# Antibody Fv variants against a DUF4160 domain-containing protein

A tryptophan set in a helix, with an aspartate beside it, is the most distinctive residue of this site on a DUF4160 domain-containing protein from Bacteroidota. The binder is an antibody Fv. All structures and outcomes described here are model predictions, not experimental results.

Target sequence: MFSYALLEPGCYYLIQEKENAPLMMVHISVASDYCMYVCKYGEEEVMEWKKKTDPIFDIIELLSDNVVRDWQEVYNSTQDTYDYEEDEE

Starting design: VH: QVQLVESGGGLIQPGGSLRLSCAVSGFTLINQVMTWVRQAPGKGLEWVSVILLYGITRYADSVVGRFTISRDNSKNTLYLQMNSLRAEDTAVYYCASPKQYWRYRGSFAYWGQGTLVTVSS VL: DIQMTQSPSTLSASVGDRVTITCRASQSISNELAWYQQKPGKAPKLLIYDATSLQSGVPSRFSGSGSGTEFTLTISSLQPDDFATYYCQQYYSLFRYTFGQGTKVDIK

A model of the two together, with the target as the first chain:
Amino acid sequence: MFSYALLEPGCYYLIQEKENAPLMMVHISVASDYCMYVCKYGEEEVMEWKKKTDPIFDIIELLSDNVVRDWQEVYNSTQDTYDYEEDEE
Amino acid sequence: QVQLVESGGGLIQPGGSLRLSCAVSGFTLINQVMTWVRQAPGKGLEWVSVILLYGITRYADSVVGRFTISRDNSKNTLYLQMNSLRAEDTAVYYCASPKQYWRYRGSFAYWGQGTLVTVSS
Amino acid sequence: DIQMTQSPSTLSASVGDRVTITCRASQSISNELAWYQQKPGKAPKLLIYDATSLQSGVPSRFSGSGSGTEFTLTISSLQPDDFATYYCQQYYSLFRYTFGQGTKVDIK
Repeated sequence: MFSYALLEPGCYYLIQEKENAPLMMVHISVASDYCMYVCKYGEEEVMEWKKKTDPIFDIIELLSDNVVRDWQEVYNSTQDTYDYEEDEE
Repeated sequence: QVQLVESGGGLIQPGGSLRLSCAVSGFTLINQVMTWVRQAPGKGLEWVSVILLYGITRYADSVVGRFTISRDNSKNTLYLQMNSLRAEDTAVYYCASPKQYWRYRGSFAYWGQGTLVTVSS
Repeated sequence: DIQMTQSPSTLSASVGDRVTITCRASQSISNELAWYQQKPGKAPKLLIYDATSLQSGVPSRFSGSGSGTEFTLTISSLQPDDFATYYCQQYYSLFRYTFGQGTKVDIK
């Protein structure tokens, strides 16, 4: 069992927040004395405050710049994931 | 120990539809990046589609809007739904995966043996 | 798109020869390149990842070198099992993986 206190501000990590949860990339944006502001990259980006004592089931990897770039491109991309009728105007 | 097995290929007329399956054993799909790569007869390899964590998908320009990649985590099976098929879609279709995306990214260590799709009148 | 250009397209070689295959990228891809071997009727087999790292189970006669835009695959002493087609592939761009056109290594 780990906690958010182990994560360094400015870094991206691959974590398993709870047992049996899917792996998730998180970005540690800033830290205060007791809390961290994090971005969680699931189905969508979610920003939230975490206590440094909040648990993490497993910390899998400190992510390299190239993996981060890939995931940033995913969330910045405009290509649809479905067969929609897109407005082409 | 890891095994990928494609199925669902066959002969189809232009404009038709076909669904390919990739049965996966030796790892669970939920934490993996899965890819379809195709090879036209006598030609090179062409990336087709990828499915990422949380079901985010991306497609090659040649197939976007016609093909849909998906997975069923409970069956540990990857799918490629192919609609509006064209002659140029004729190829062997492989499913592929890196060992672990966060270390190996798009270097594909695991491949199926492929399934042939022939689109012909 | 990042274009990958292999040379030569075909080569003829004898068992024991040193074989070198070149792959050039249309822009820098750092070390984010893989090499594959493919035999007729078979799936591609990963040989090298990250330009120089040997995949588990691949014979040590295979080696990769290069970074940026120029990469080579070398087979130090060609064996009968090595007659195949070889592909390079970049994965610098997640959504736009591209392969070289292939290099067929034939028996002389």

Numbering is sequential along each chain and follows no antibody scheme. The tryptophan is target W71, and its helix also presents N66, V67, R69, D70, E73, V74 and Y75. Strand residues L14, I60 and E61 and loop residues P22, L23, G42 and E43 form much of the remaining site. Each variant is made from and compared with the template, the best design up to that point.

## Heavy-chain Y101K

Y101K, in CDR-H3, renders the binder less potent in the prediction. The tyrosine lies against target D70 and hydrogen-bonds to it, whereas the lysine variant cannot be placed reliably. Lysine could in principle pair with an aspartate, so the ring may matter more here than charge.

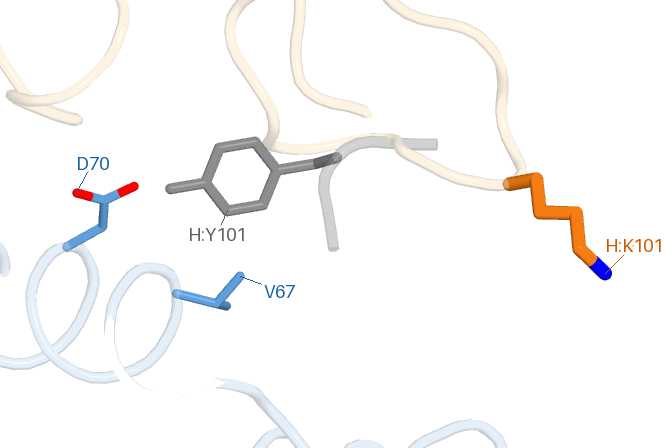
Heavy-chain Y101K overlaid on the template pose near target V67 and D70, with the old side chain gray, the new one orange and target residues blue. Throughout, dashed lines are the polar contacts of just the one model drawn; only those that persist from model to model count as bonds in the text.

## Heavy-chain R105P

In the R105P variant, the predicted interaction is weakened. This CDR-H3 arginine rests against target N66 and V67 and forms a salt bridge with D70, despite the nearby like charge of R69. The variant's pose is uncertain, but proline cannot form that bridge and may also constrain the loop.

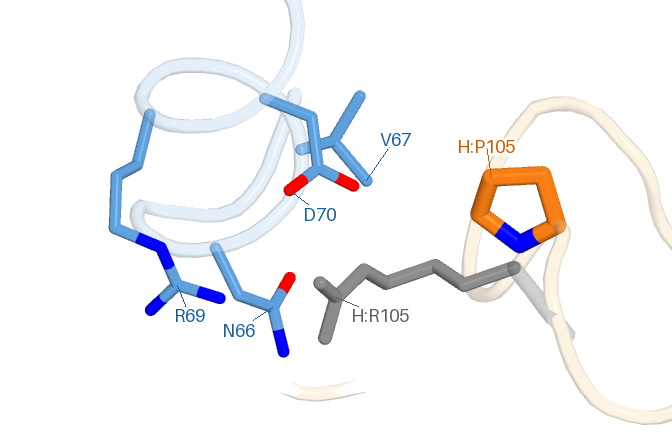
Heavy-chain R105P overlaid on the template pose near target N66, V67, R69 and D70.

## Heavy-chain W102F and light-chain L94W

With W102F and L94W in place, modelled engagement is worse than for the template. Heavy-chain W102 covers target L14, L23, I60 and E61, while light-chain L94, in CDR-L3, touches D70. One side chain shrinks and the other grows, but no dependable pose emerges, and neither edit can be blamed alone.

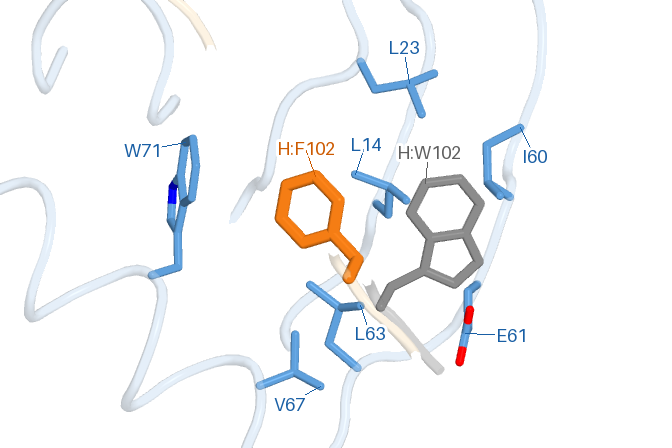
Heavy-chain W102F near target L14, L23, I60 and E61.

## Heavy-chain L52R

L52R, in CDR-H2, is predicted to make the Fv bind worse. Leucine makes a nonpolar contact with target V74, and the arginine variant has no well-defined placement. A long, charged side chain is probably a poor partner for the valine.

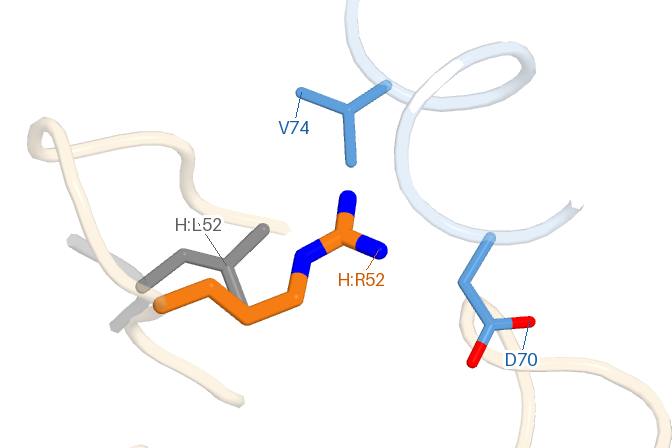
Heavy-chain L52R overlaid on the template pose near target D70 and V74.

## Heavy-chain R105Y

If R105Y is made, binding is expected to be poorer. The new contacts cannot be read with confidence. Tyrosine keeps bulk that might cover target N66 and V67, but it lacks the charge that pairs with D70.

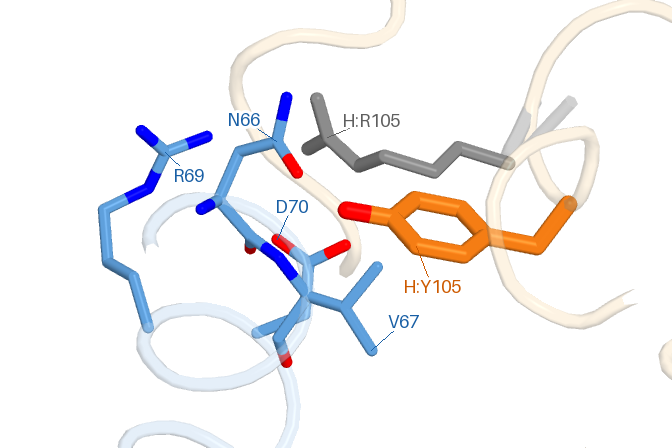
Heavy-chain R105Y overlaid on the template pose near target N66, V67, R69 and D70.

## Heavy-chain Y101W

Modelling Y101W suggests better binding, and this variant becomes the template. The tyrosine's contacts with target D70 give way to tryptophan packing against L14 and W71. Heavy-chain L52 also reaches target W71, while light-chain Y92 loses its hold on R69. The larger ring plausibly buries enough nonpolar surface to outweigh the lost hydrogen bonds.

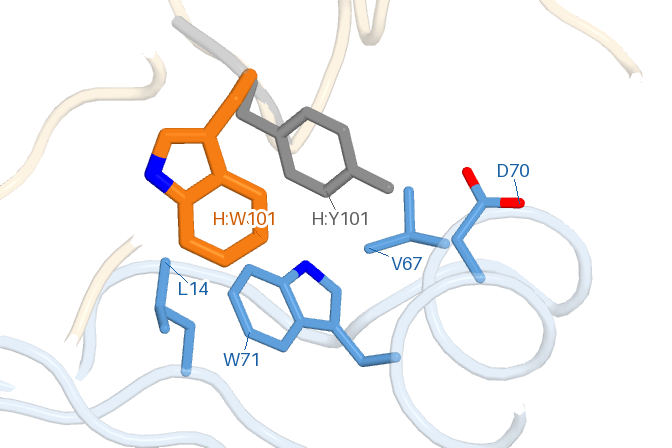
Heavy-chain Y101W near target L14, V67, D70 and W71.

## Light-chain L94F

L94F raises predicted potency and is carried forward. Leucine touches target D70 and E73 in the template, whereas phenylalanine touches D70 and V74. The valine may be a better partner for a nonpolar group than the glutamate, although heavy-chain L53 loses contact with target W71.

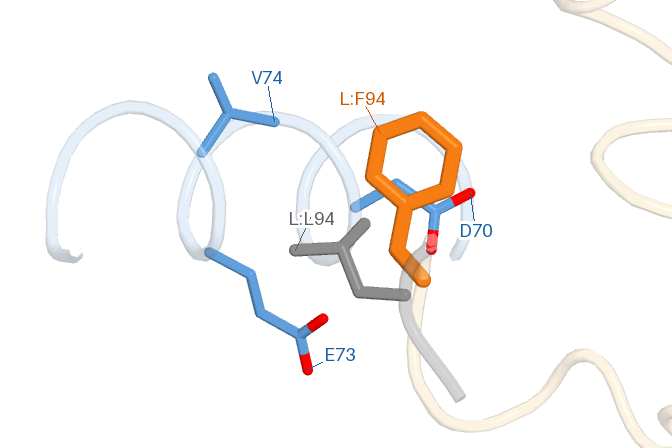
Light-chain L94F near target D70, E73 and V74.

## Heavy-chain R105F

In the R105F variant, the computed interaction is greatly weakened. No trustworthy arrangement replaces the arginine's contacts with target N66, V67 and D70. As with tyrosine, a ring appears unable to compensate for the salt bridge.

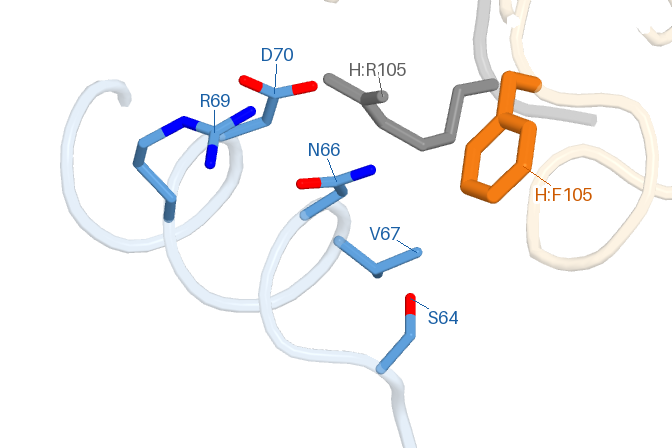
Heavy-chain R105F near target N66, V67, R69 and D70.

## Heavy-chain R105N

With R105N in place, the target is predicted to be engaged far worse than by the template. The pose is again unresolved. Asparagine is polar but short and neutral, which suggests that polarity alone does not satisfy target D70.

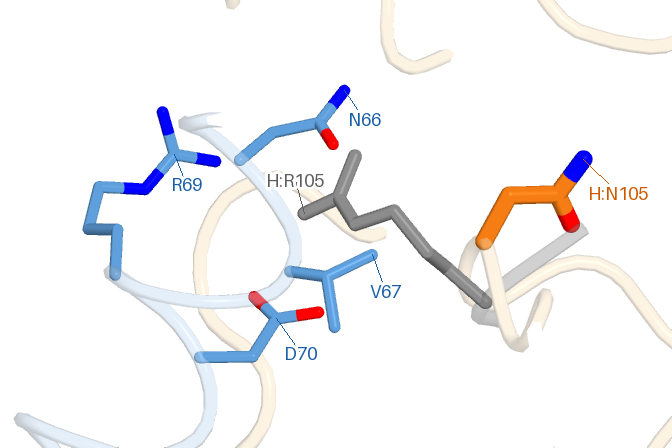
Heavy-chain R105N overlaid on the template pose near target N66, V67, R69 and D70.

## Light-chain F94S

F94S makes the modelled Fv bind better and enters the template. Serine gives up the ring's contact with target V74, hydrogen-bonds to D70 and touches E73. The pose also shifts. Heavy-chain L53 regains target W71, heavy-chain R103 re-forms a salt bridge with E61 seen in the starting design, and light-chain F95 reaches D70. Heavy-chain R58 loses a hydrogen bond to the target V74 backbone.

Because phenylalanine also improves on leucine, size alone does not explain this position. The serine's advantage may come from both its hydroxyl and the repositioning.

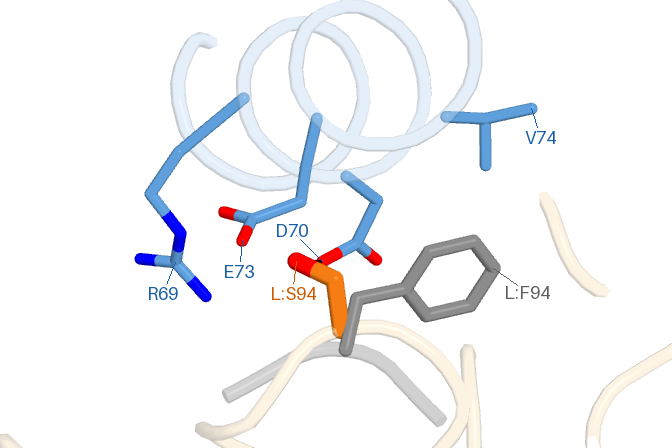
Light-chain F94S near target R69, D70, E73 and V74.

## Heavy-chain R103N

If R103N is made, predicted binding is much poorer. This CDR-H3 arginine forms the salt bridge with target E61, and the asparagine variant settles into no reliable pose. Loss of the charge pair is the likely cause.

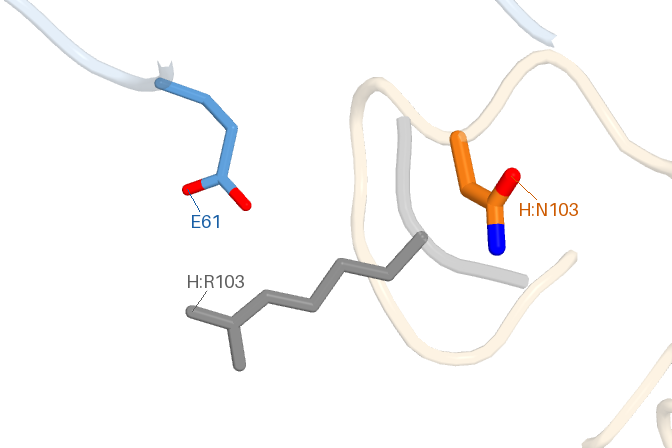
Heavy-chain R103N overlaid on the template pose near target E61.

## Light-chain Y92A

The prediction for Y92A suggests essentially unchanged binding, and the template keeps tyrosine. By this stage Y92, in CDR-L3, again lies against target R69 and hydrogen-bonds to it through its own backbone. Alanine only grazes R69, while heavy-chain R58 gains a hydrogen bond to target S77. The tyrosine's contribution may be small, or offset by that gain.

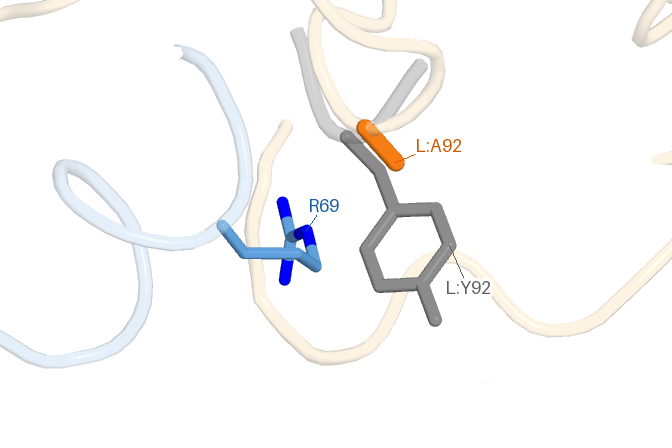
Light-chain Y92A near target R69.

## Heavy-chain I56K and light-chain E32D

Together, I56K and E32D render the binder more potent in the model, and both are retained. In CDR-H2, isoleucine touches target V74, whereas lysine runs along V74 and Y75 and hydrogen-bonds to the E43 backbone. Its long aliphatic stem and terminal amine suit such a mixed surface.

In CDR-L1, the shorter aspartate preserves the glutamate's salt bridge with target R69. Light-chain S94 also gains a hydrogen bond to the target D70 backbone. Neither edit is tested alone, so the improvement belongs to the pair.

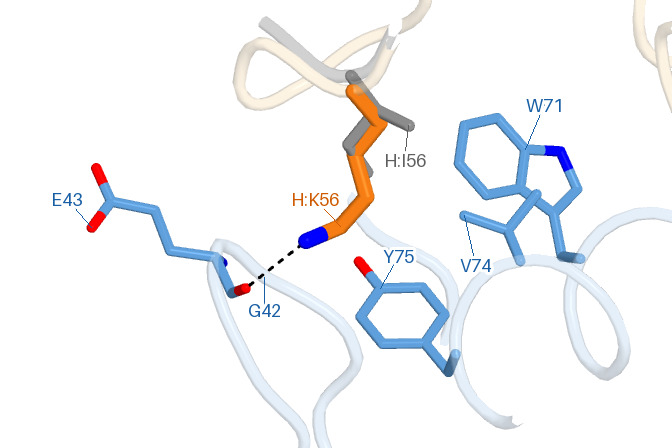
Heavy-chain I56K near target G42, E43, W71, V74 and Y75.

## Light-chain F95Y

In the F95Y variant, the predicted interaction is severely weakened. This CDR-L3 phenylalanine sits against target D70, W71 and V74. Tyrosine keeps D70 and V74 but loses W71, and light-chain S94 loses its hydrogen bond to the D70 backbone. The added hydroxyl may fit poorly in this snug, largely nonpolar space.

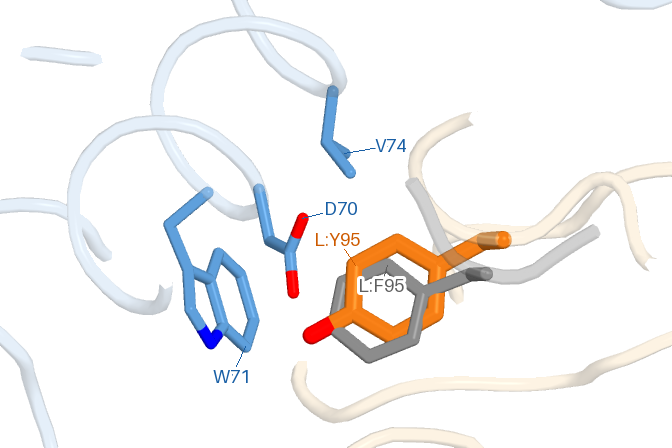
Light-chain F95Y near target D70, W71 and V74.

## Heavy-chain L53I and light-chain S94I

With L53I and S94I in place, computed engagement is far worse than for the template. Heavy-chain L53, in CDR-H2, spans target L23 and W71, but isoleucine reaches only W71. Light-chain I94 loses the serine's hydrogen bond to the D70 backbone and exchanges E73 for V74. Light-chain F95 moves off target D70 and W71 onto E73. Either branched side chain could disturb the fit, and their effects cannot be separated.

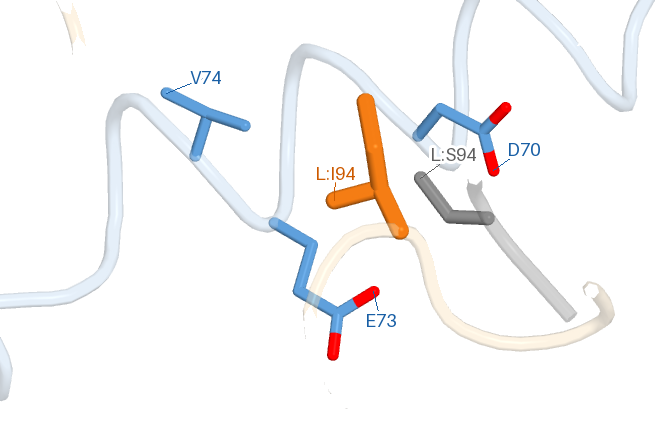
Light-chain S94I near target D70, E73 and V74.

## Heavy-chain W102Y

W102Y leaves predicted binding about the same and is not adopted. Tyrosine retains the tryptophan's contacts with target L14, I60 and E61 but not L23, while heavy-chain R103 adds packing against E61. A smaller aromatic side chain appears sufficient for this patch.

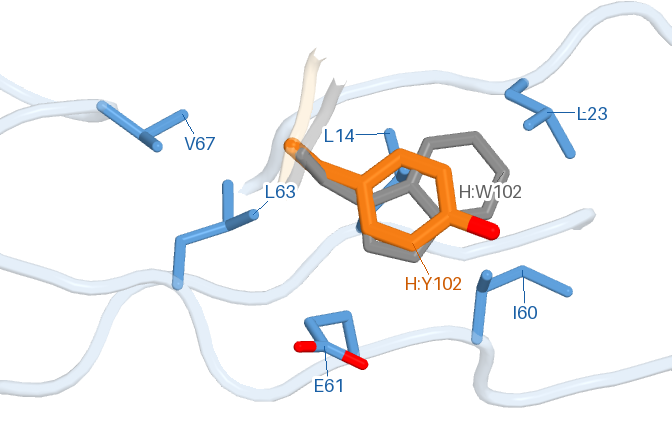
Heavy-chain W102Y near target L14, L23, I60 and E61.

## Heavy-chain L52E

If L52E is made, binding is expected to be far poorer. Leucine touches target W71 and V74, and glutamate keeps only V74. Heavy-chain L53 loses target L23, heavy-chain K56 loses its hydrogen bond to E43, and heavy-chain W101 loses L14 while gaining D70. Taken with L52R, this suggests that the nonpolar surface here disfavors either charge.

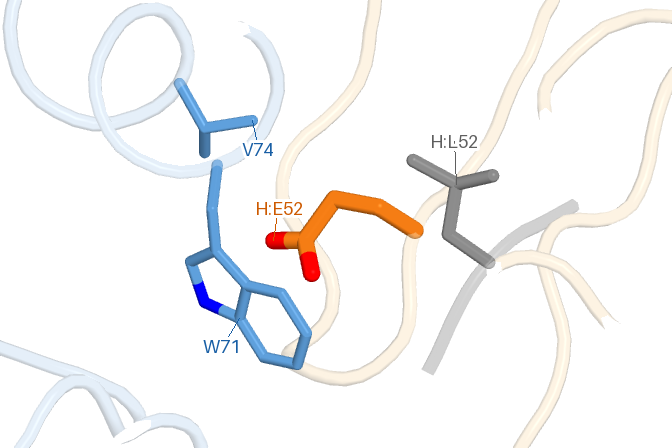
Heavy-chain L52E near target W71 and V74.

## Resulting design

The best design carries heavy-chain I56K and Y101W with light-chain E32D and L94S, the last reached by way of phenylalanine. It is predicted to bind far better than the starting design, and its interface is modelled with confidence.

Final design: VH: QVQLVESGGGLIQPGGSLRLSCAVSGFTLINQVMTWVRQAPGKGLEWVSVILLYGKTRYADSVVGRFTISRDNSKNTLYLQMNSLRAEDTAVYYCASPKQWWRYRGSFAYWGQGTLVTVSS VL: DIQMTQSPSTLSASVGDRVTITCRASQSISNDLAWYQQKPGKAPKLLIYDATSLQSGVPSRFSGSGSGTEFTLTISSLQPDDFATYYCQQYYSSFRYTFGQGTKVDIK

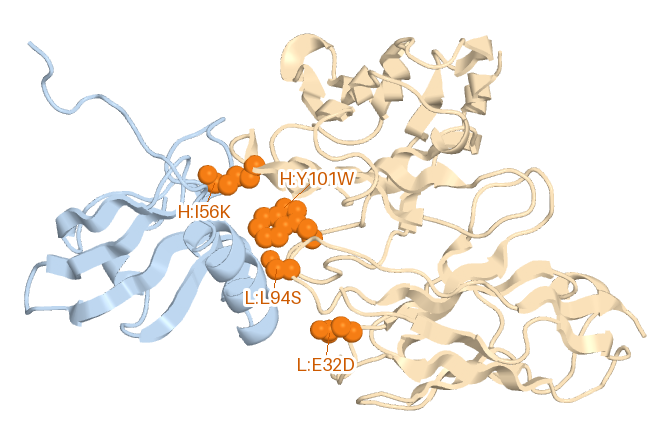
The whole final complex, with the target pale blue, the binder pale orange and side chains that differ from the start shown as orange spheres.

## What the predictions favor

The predictions favor nonpolar cover over target L14, W71 and V74, supplied by tryptophan at heavy-chain 101, leucine at heavy-chain 52 and phenylalanine at light-chain 95. Heavy-chain L53 also contributes contacts, and heavy-chain 102 accepts tryptophan or tyrosine.

Around this core, the predictions favor arginine at heavy-chain 103 and 105, facing target E61 and D70 respectively. Serine is the best residue tried at light-chain 94, where it hydrogen-bonds to D70. Heavy-chain K56, reaching target E43, and light-chain D32, facing R69, are supported as a pair. Light-chain 92 tolerates alanine.

The changes to avoid, according to the predictions, are a charge at heavy-chain 52, lysine at heavy-chain 101, a neutral replacement for either CDR-H3 arginine, and tyrosine at light-chain 95. Heavy-chain W102F with light-chain L94W, and heavy-chain L53I with light-chain S94I, are disfavored as combinations.